Designing a minibinder for a peptidase S24 domain

The surface we are covering belongs to a peptidase S24/S26A/S26B/S26C domain-containing protein from Gammaproteobacteria. It offers two strands for backbone pairing, with a largely hydrophobic patch and a short helical stretch nearby. Our binder has 66 residues. Every structure and outcome here comes from computation, with no affinity measured.

Target sequence: MEIRDIRRANLKALMDHYFEPGSRGQQSRFGELLGKPQNLISRLLMDPEKKGSKTVGEDLARDIETSLGLDRYAIDDPELPRRLAGLVTKEKESNVIAADFSSKKTGMVDIPRLNVAGSMGSGLTRPEDYEDVIDRMRVSTGWLRRNVNATAPSNLAVITGYGDSMEGTFSDGDLLLVDRGVTEIKIDAVYVLSLKGELYIKRLQRRPDGVLLMLSDNEKYKPYEIKNGELEQFEVLGRVLLAWNAKRL

Starting binder: RKYIFEFRMKNLESDDGISKSYRVVAYFRKTDDGDIKLYLEFDNSIDEDNRQAMLQFILIFLLRFQ

Here is the predicted structure of the unmutated complex.
């Protein structure tokens, strides 16, 4: 088997590994992952006997490996398809994990963790306050698809919950995944919002009569009606999608 | 040192607030190479994608337990 045939088979195996075979736009999405035009992907994968076919040359092979975080010469290895299949089976389950933060993974999204508590302390709402990035959290696109309905991965942020007003739903110190692409209240849900320059994390409910309520899920707090005069100083900054907590036992 | 905790993820997109909960034992152990590594032991098996996400969130909480 010639190297060009091995490389073509491995490129197809990689595409099928990252994107469901036969799914709409599979080649286009794989091209975006590699930073290559879809028509190049198509020509690299087409029947080599047809006009317009292209081969994966040495430079392109090394570039693909770098783009996907593969070991050098991985795309030249005729066993790559079998290793990809084995990885899926081998990594499905485990109850003991050794922490490894140096692992190279493809299809990852960096989600900023923002210092919202410091911003709230100023009493101001502004974009620079939300640009205080504490760190970044890397998660797979597969994980996101299975766990949330985000507007876009680039709109996601993690913030820390504050206070006890949302007890029952989340607690002080919990980590909250926020979709900053949500700027309208289309459903009753938990939102990050600004009202009169102050930041809140509350449940918002729109009643049939048009009244907008800020609700604390902790019942010791009373609902607040956002009055018509306040709406000019009201802004939805995002919707809270997930909450994580840890309780020491 | 050893930390035992309950790690909970709650989905706020659903009306029921479906949550997943794990009992986690976190400990540090010196490897044969002399490095100190963090190990996490869960009461259930965890798929690879969930392991990576949970590891990062758990680290933030472990720093707070100090």
């Amino acid at each position: 088997m010639e190297i060009r045939d091995i490389r073509r088979a491995n490129l197809k195996a990689l595409m099928d590994h990252y994107f469901e075979p036969g799914s709409r736009g599979q080649q286009s999405r794989f091209g975006e992952l590699l930073g290559k035009p879809q028509n190049l992907i198509s020509r690299l994968l087409m029947d080599p006997e047809k006009k317009g076919s292209k081969t994966v040359g040495e430079d392109l092979a090394r570039d693909i490996e770098t783009s996907l975080g593969l070991d050098r010469y991985a795309i030249d290895d005729p066993e790559l398809p079998r290793r990809l299949a084995g990885l899926v089976t081998k990594e499905k389950e485990s109850n003991v994990i050794a922490a490894d933060f140096s692992s190279k993974k493809t299809g990852m999204v960096d989600i900023p963790r923002l210092n919202v508590a410091g911003s709230m302390g100023s009493g101001l709402t502004r974009p620079e306050d939300y640009e205080d990035v504490i760190d970044r959290m890397r998660v797979s696109t597969g994980w996101l698809r299975r766990n949330v309905n985000a507007t876009a991965p680039s709109n996601l942020a993690v913030i820390t919950g504050y206070g006890d007003s949302m007890e029952g739903t989340f607690s002080d110190g919990d980590l909250l995944l926020v979709d900053r692409g949500v700027t309208e209240i289309k459903i009753d849900a938990v939102y990050v919002l600004s009202l009169k320059g102050e930041l809140y994390i509350k449940r918002l409910q729109r009643r049939p009569d048009g009244v907008l309520l800020m609700l604390s899920d902790n019942e010791k707090y009373k609902p607040y009606e956002i009055k018509n005069g306040e709406l000019e100083q009201f802004e939805v900054l995002g919707r809270v999608l997930l909450a994580w907590n840890a309780k020491r036992l | 040192r050893k930390y035992i905790f309950e790690f909970r993820m709650k989905n706020l997109e659903s009306d029921d607030g479906i949550s997943k909960s794990y009992r986690v034992v976190a400990y540090f152990r010196k490897t044969d190479d002399g490095d100190i590594k963090l190990y996490l032991e869960f009461d259930n098996s965890i798929d690879e994608d969930n392991r990576q996400a949970m590891l990062q969130f758990i680290l933030i909480f472990l720093l707070r337990f100090q």

The binder's first strand pairs with the target's C-terminal strand, its third strand pairs with target Asn95 to Ala99, and its helix covers the patch. Residues numbered up to 66 are the binder's, and higher numbers are the target's. We compare each mutant with the working design, the best so far.

We begin with Y3L, R8K, N44H and R64A. Tyr3 rests on target Arg248, Arg8 pairs with Asn245, Asn44 grazes Asn95, and Arg64 hydrogen-bonds to Thr160 and Gly173. In simulations, this mutant is predicted to bind less favorably. Lys8 keeps the pairing and His44 bonds to Asn95, but Leu3 hardly reaches Arg248 and Ala64 holds nothing, losses that may outweigh the gain.

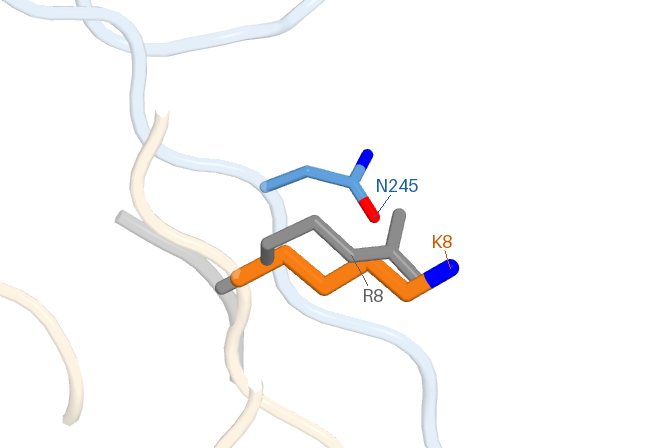
R8K beside target Asn245, with the old side chain gray, the new one orange and target residues blue. These views use one predicted model apiece and draw its polar contacts as dashes; the text counts only contacts that most of the models share.

Next come K10E, E13D, R51L and Q52V. Lys10 bonds to target Gly168 and Ala243, Glu13 forms a salt bridge with Arg239, Arg51 lies against Ile97, and Gln52 brushes Met108. Following these substitutions, the complex shows improved predicted binding, and all four enter the working design. Glu10 lets go of Gly168, while Asp13 keeps the salt bridge and adds bonds from its backbone to Arg239 and Leu241. The shorter acid may draw the loop closer, and leucine plausibly suits the nonpolar Ile97, but we cannot divide the credit.

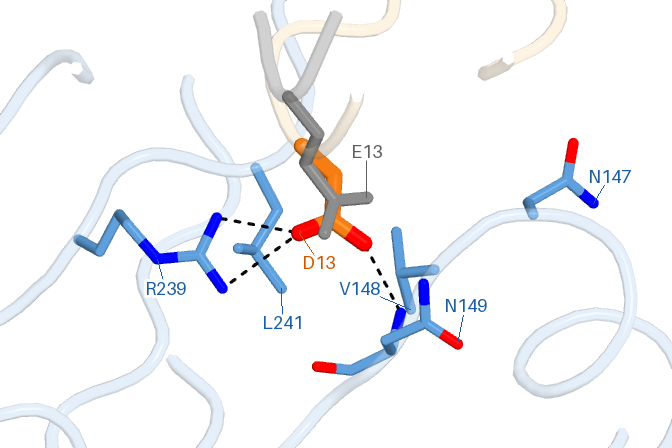
E13D with target Asn147, Val148, Asn149, Arg239 and Leu241.

In the helix, consider D49S, N50L, L51M and A53L. Asp49 forms a salt bridge with target Arg146, Asn50 hydrogen-bonds to Trp143, Leu51 touches Ile97, and Ala53 touches Trp143. This mutant is expected to bind much less strongly. The binder shifts, the salt bridge and the bond to Trp143 vanish, and Met51 leaves Ile97. Leu53 reaches Trp244, though its bulk may contribute to the displacement.

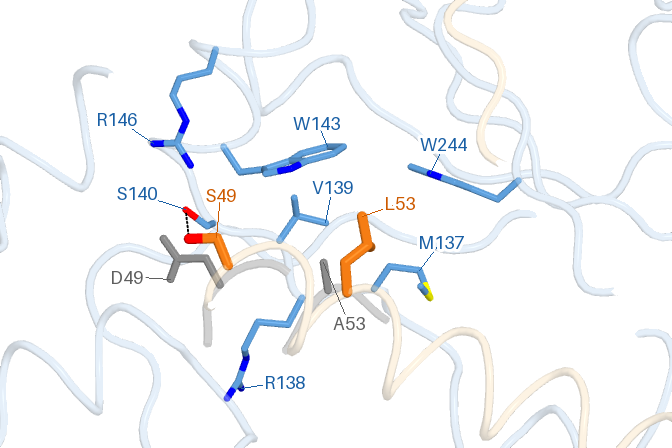
D49S and A53L near target Ser140, Trp143, Arg146 and Trp244.

Now take L38K, L40A, L51F and L63V. Leu38 and Leu40 pair with target Ala99 and Ile97, Leu51 also meets Ile97, and Leu63 touches Tyr130. These substitutions severely compromise predicted affinity. No reliable docking emerges, so we have no new contacts to read. Losing two strand leucines might undermine the binder's hydrophobic support.

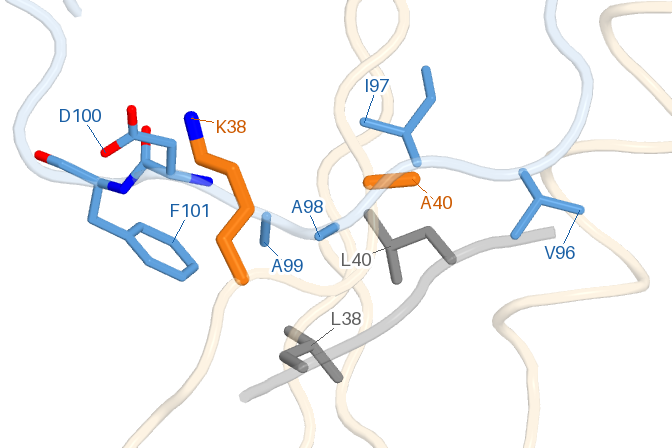
L38K and L40A, overlaid on the earlier pose, beside target Val96 to Phe101.

Another mutant combines R1K, E6M, L40K and F42M. Arg1 has no steady partner, while Glu6, Leu40 and Phe42 pair with target Lys247, Ile97 and Asn95, respectively. The predicted outcome is a large loss of affinity. Again the placement is too uncertain to interpret. Both mutants replace Leu40, which makes that position a suspect without isolating it.

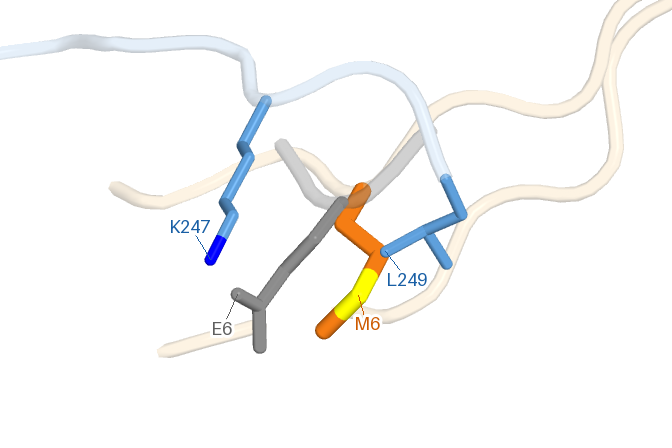
E6M, overlaid on the earlier pose, beside target Lys247 and Leu249.

F5L changes a first-strand residue that sits against target Ala246. In simulations, the mutant is predicted to bind far less favorably. Leu5 touches Arg248 instead, and the distant bond from the Asp13 backbone to Arg239 disappears. The broad ring probably covers the small alanine in a way leucine cannot.

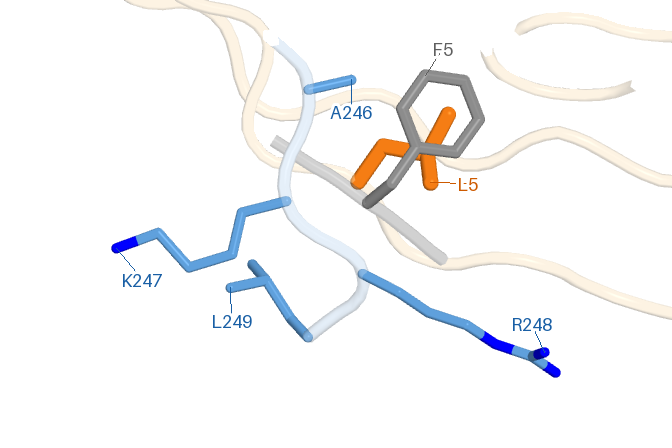
F5L beside target Ala246 to Leu249.

Further along that strand is M9Q, where methionine nestles among target Trp143, Leu242 and Trp244. Following this substitution, modelled binding is impaired. Gln9 hydrogen-bonds to Asn147 and Trp244 but gives up Trp143 and Leu242. The new bonds apparently fail to repay the lost hydrophobic packing.

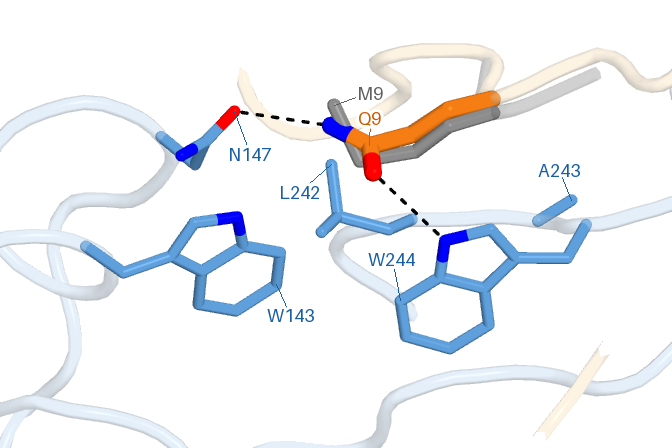
M9Q among target Trp143, Asn147, Leu242 and Trp244.

We turn to R23T, L40V, I46M and F65V. Arg23 touches target Leu249, Leu40 pairs with Ile97, Ile46 grazes Ile97, and Phe65 lies over Ala246 and Arg248. This mutant is expected to bind much less strongly. The binder moves, Val40 loses its pairing, and the other three new residues find no steady partner. The likely cost is a weaker grip on both target strands.

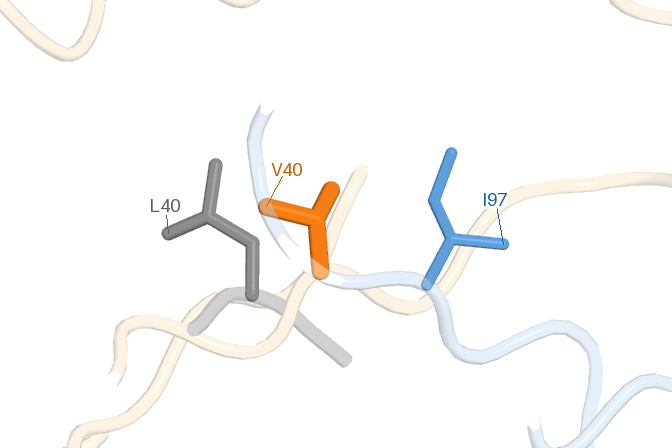
L40V beside target Ile97.

Q56V alters a helix residue that touches target Ile134. The substitution sharply compromises computed affinity. Val56 meets Met137, while binder Asp13 loses bonds to Asn149 and Arg239. Valine is shorter, cannot hydrogen-bond through its side chain and is less comfortable in helices, although the local contacts do not settle the cause.

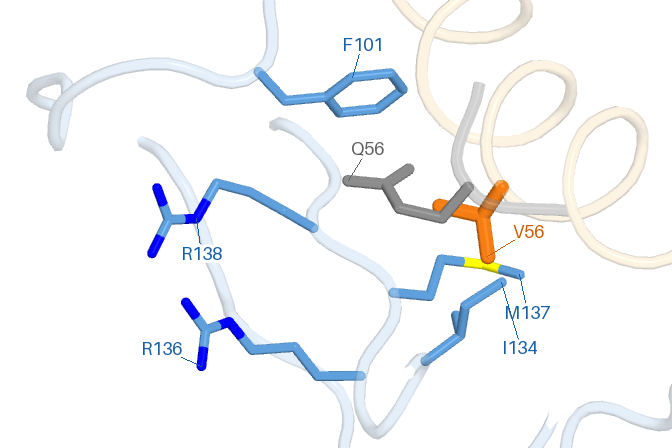
Q56V near target Phe101, Ile134, Met137 and Arg138.

Next door is F57M, where the phenylalanine ring contacts target Met137, Val158, Leu175 and Trp244. The predicted outcome is a gain of affinity, and Met57 joins the working design. It keeps those partners except Val158, and binder Asn50 now settles against Trp143. A flexible hydrophobic chain may fit this patch more easily than a rigid ring.

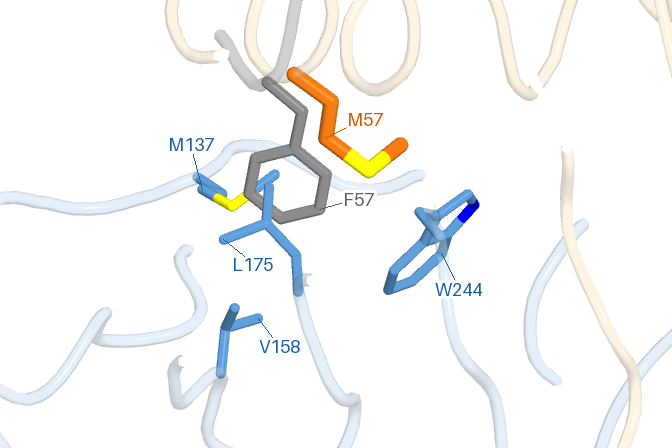
F57M among target Met137, Val158, Leu175 and Trp244.

Now consider R8K, T31S, N50T and F61Q. Arg8 pairs with target Asn245, Thr31 has no steady partner, Asn50 touches Trp143, and Phe61 spans Leu175 and Trp244 to Ala246. In simulations, this mutant is predicted to bind less favorably. Thr50 bonds to Trp143 and Gln61 to the Trp244 backbone, but the binder shifts and Asp13 loses its bonds to Asn149. Putting an amide on a hydrophobic patch may be part of the cost.

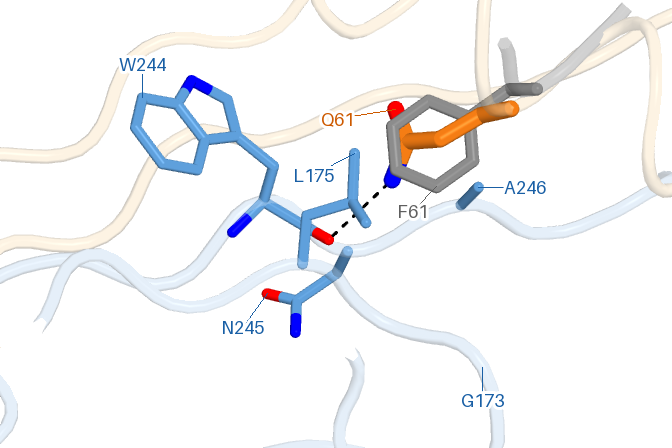
F61Q near target Gly173, Leu175 and Trp244 to Ala246.

L51K replaces the leucine resting on target Ile97. Following this substitution, predicted binding is greatly impaired. Lys51 still touches Ile97, so the contacts explain little. Positive charge may be unwelcome near target Lys90 and Lys92, which would fit the earlier predicted gain when Arg51 was replaced.

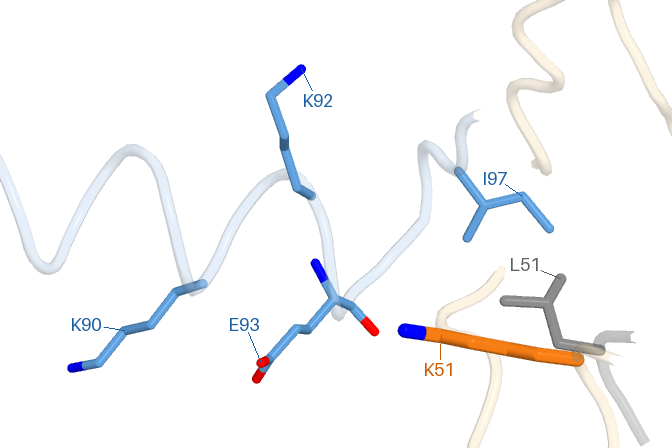
L51K with target Lys90, Lys92, Glu93 and Ile97.

Along the strands we have F5L, R8K, M9W and E41D. Phe5 covers target Ala246, Arg8 pairs with Asn245, Met9 sits among Trp143, Leu242 and Trp244, and Glu41 touches Val96. This mutant is expected to bind much less strongly. Trp9 keeps those partners and adds Asn147, but the binder shifts and Leu5 again leaves Ala246. Since F5L is costly alone, we cannot judge the tryptophan separately.

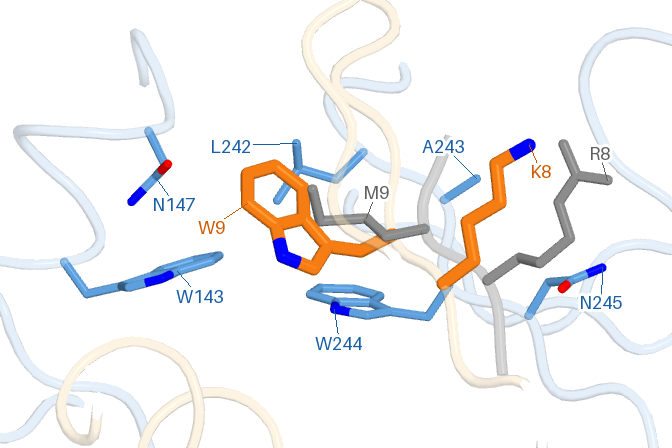
M9W and R8K near target Trp143, Asn147 and Leu242 to Asn245.

Then come E10G, E41K, N50S and F65K. Glu10 pairs with target Ala243, Glu41 touches Val96, Asn50 touches Trp143, and Phe65 covers Ala246 and Arg248. The substitutions heavily compromise modelled affinity. Gly10 keeps its pairing, but Lys41 leaves Val96, Ser50 only skims Trp143, and Lys65 has no steady partner. Lost packing at several sites is a plausible explanation.

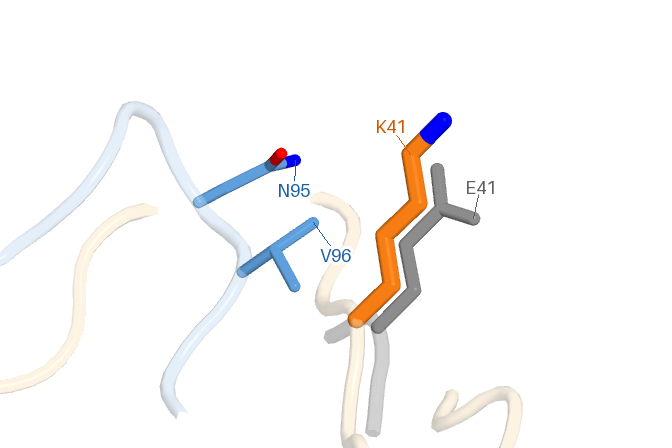
E41K beside target Asn95 and Val96.

Take F7L, I46V, A53R and F65Y. Phe7 rests on target Trp244, Ile46 grazes Ile97, Ala53 brushes Met137 to Val139, and Phe65 covers Ala246 and Arg248. The predicted outcome is a large loss of affinity. In a shifted complex, Arg53 reaches Trp143 and Trp244, binder Leu7 and Phe61 are both off Trp244, and Tyr65 scarcely meets Arg248. The long arginine may crowd out the aromatic packing.

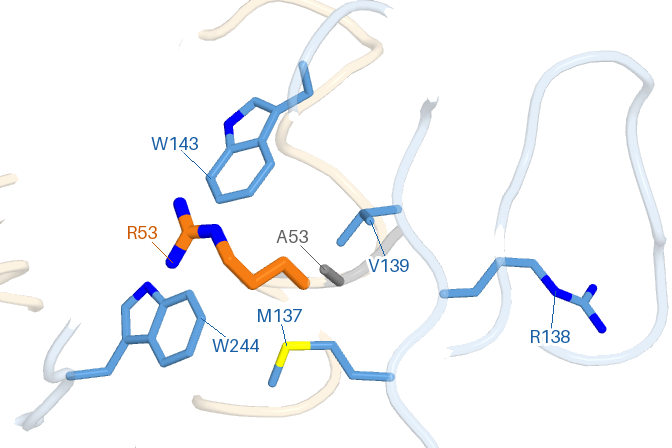
A53R near target Met137, Trp143 and Trp244, with the old binder overlaid on the new pose.

The best design overall carries K10E, E13D, R51L, Q52V and F57M. Its interface is modelled with confidence, and its predicted binding is far better than the start's.

Final binder: RKYIFEFRMENLDSDDGISKSYRVVAYFRKTDDGDIKLYLEFDNSIDEDNLVAMLQMILIFLLRFQ

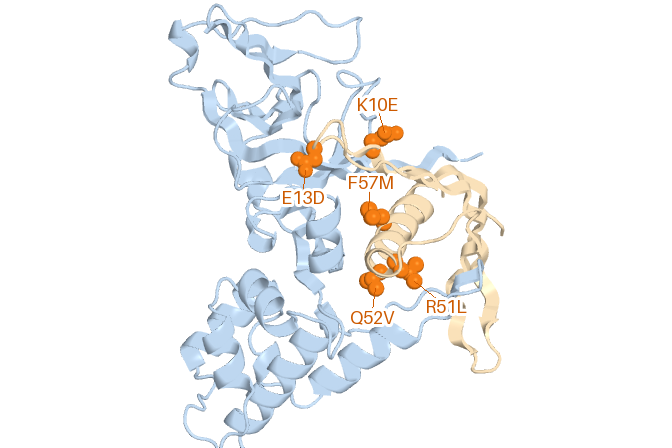
The final complex, with the target pale blue, the binder pale orange and the changed side chains as orange spheres.

So what does this target want? The predictions favor backbone pairing along both target strands, with hydrophobic side chains around Trp244. On the binder, single substitutions support phenylalanine at 5, methionine at 9 and 57, leucine at 51 and glutamine at 56. Grouped substitutions suggest, less firmly, keeping Leu40, the rings of Phe7, Phe61 and Phe65, a small residue at 53, and Asp13 and Asp49 facing target Arg239 and Arg146. The predictions argue against lysine at 51, shortening positions 5 or 56, and trading hydrophobic packing at 9 for hydrogen bonds.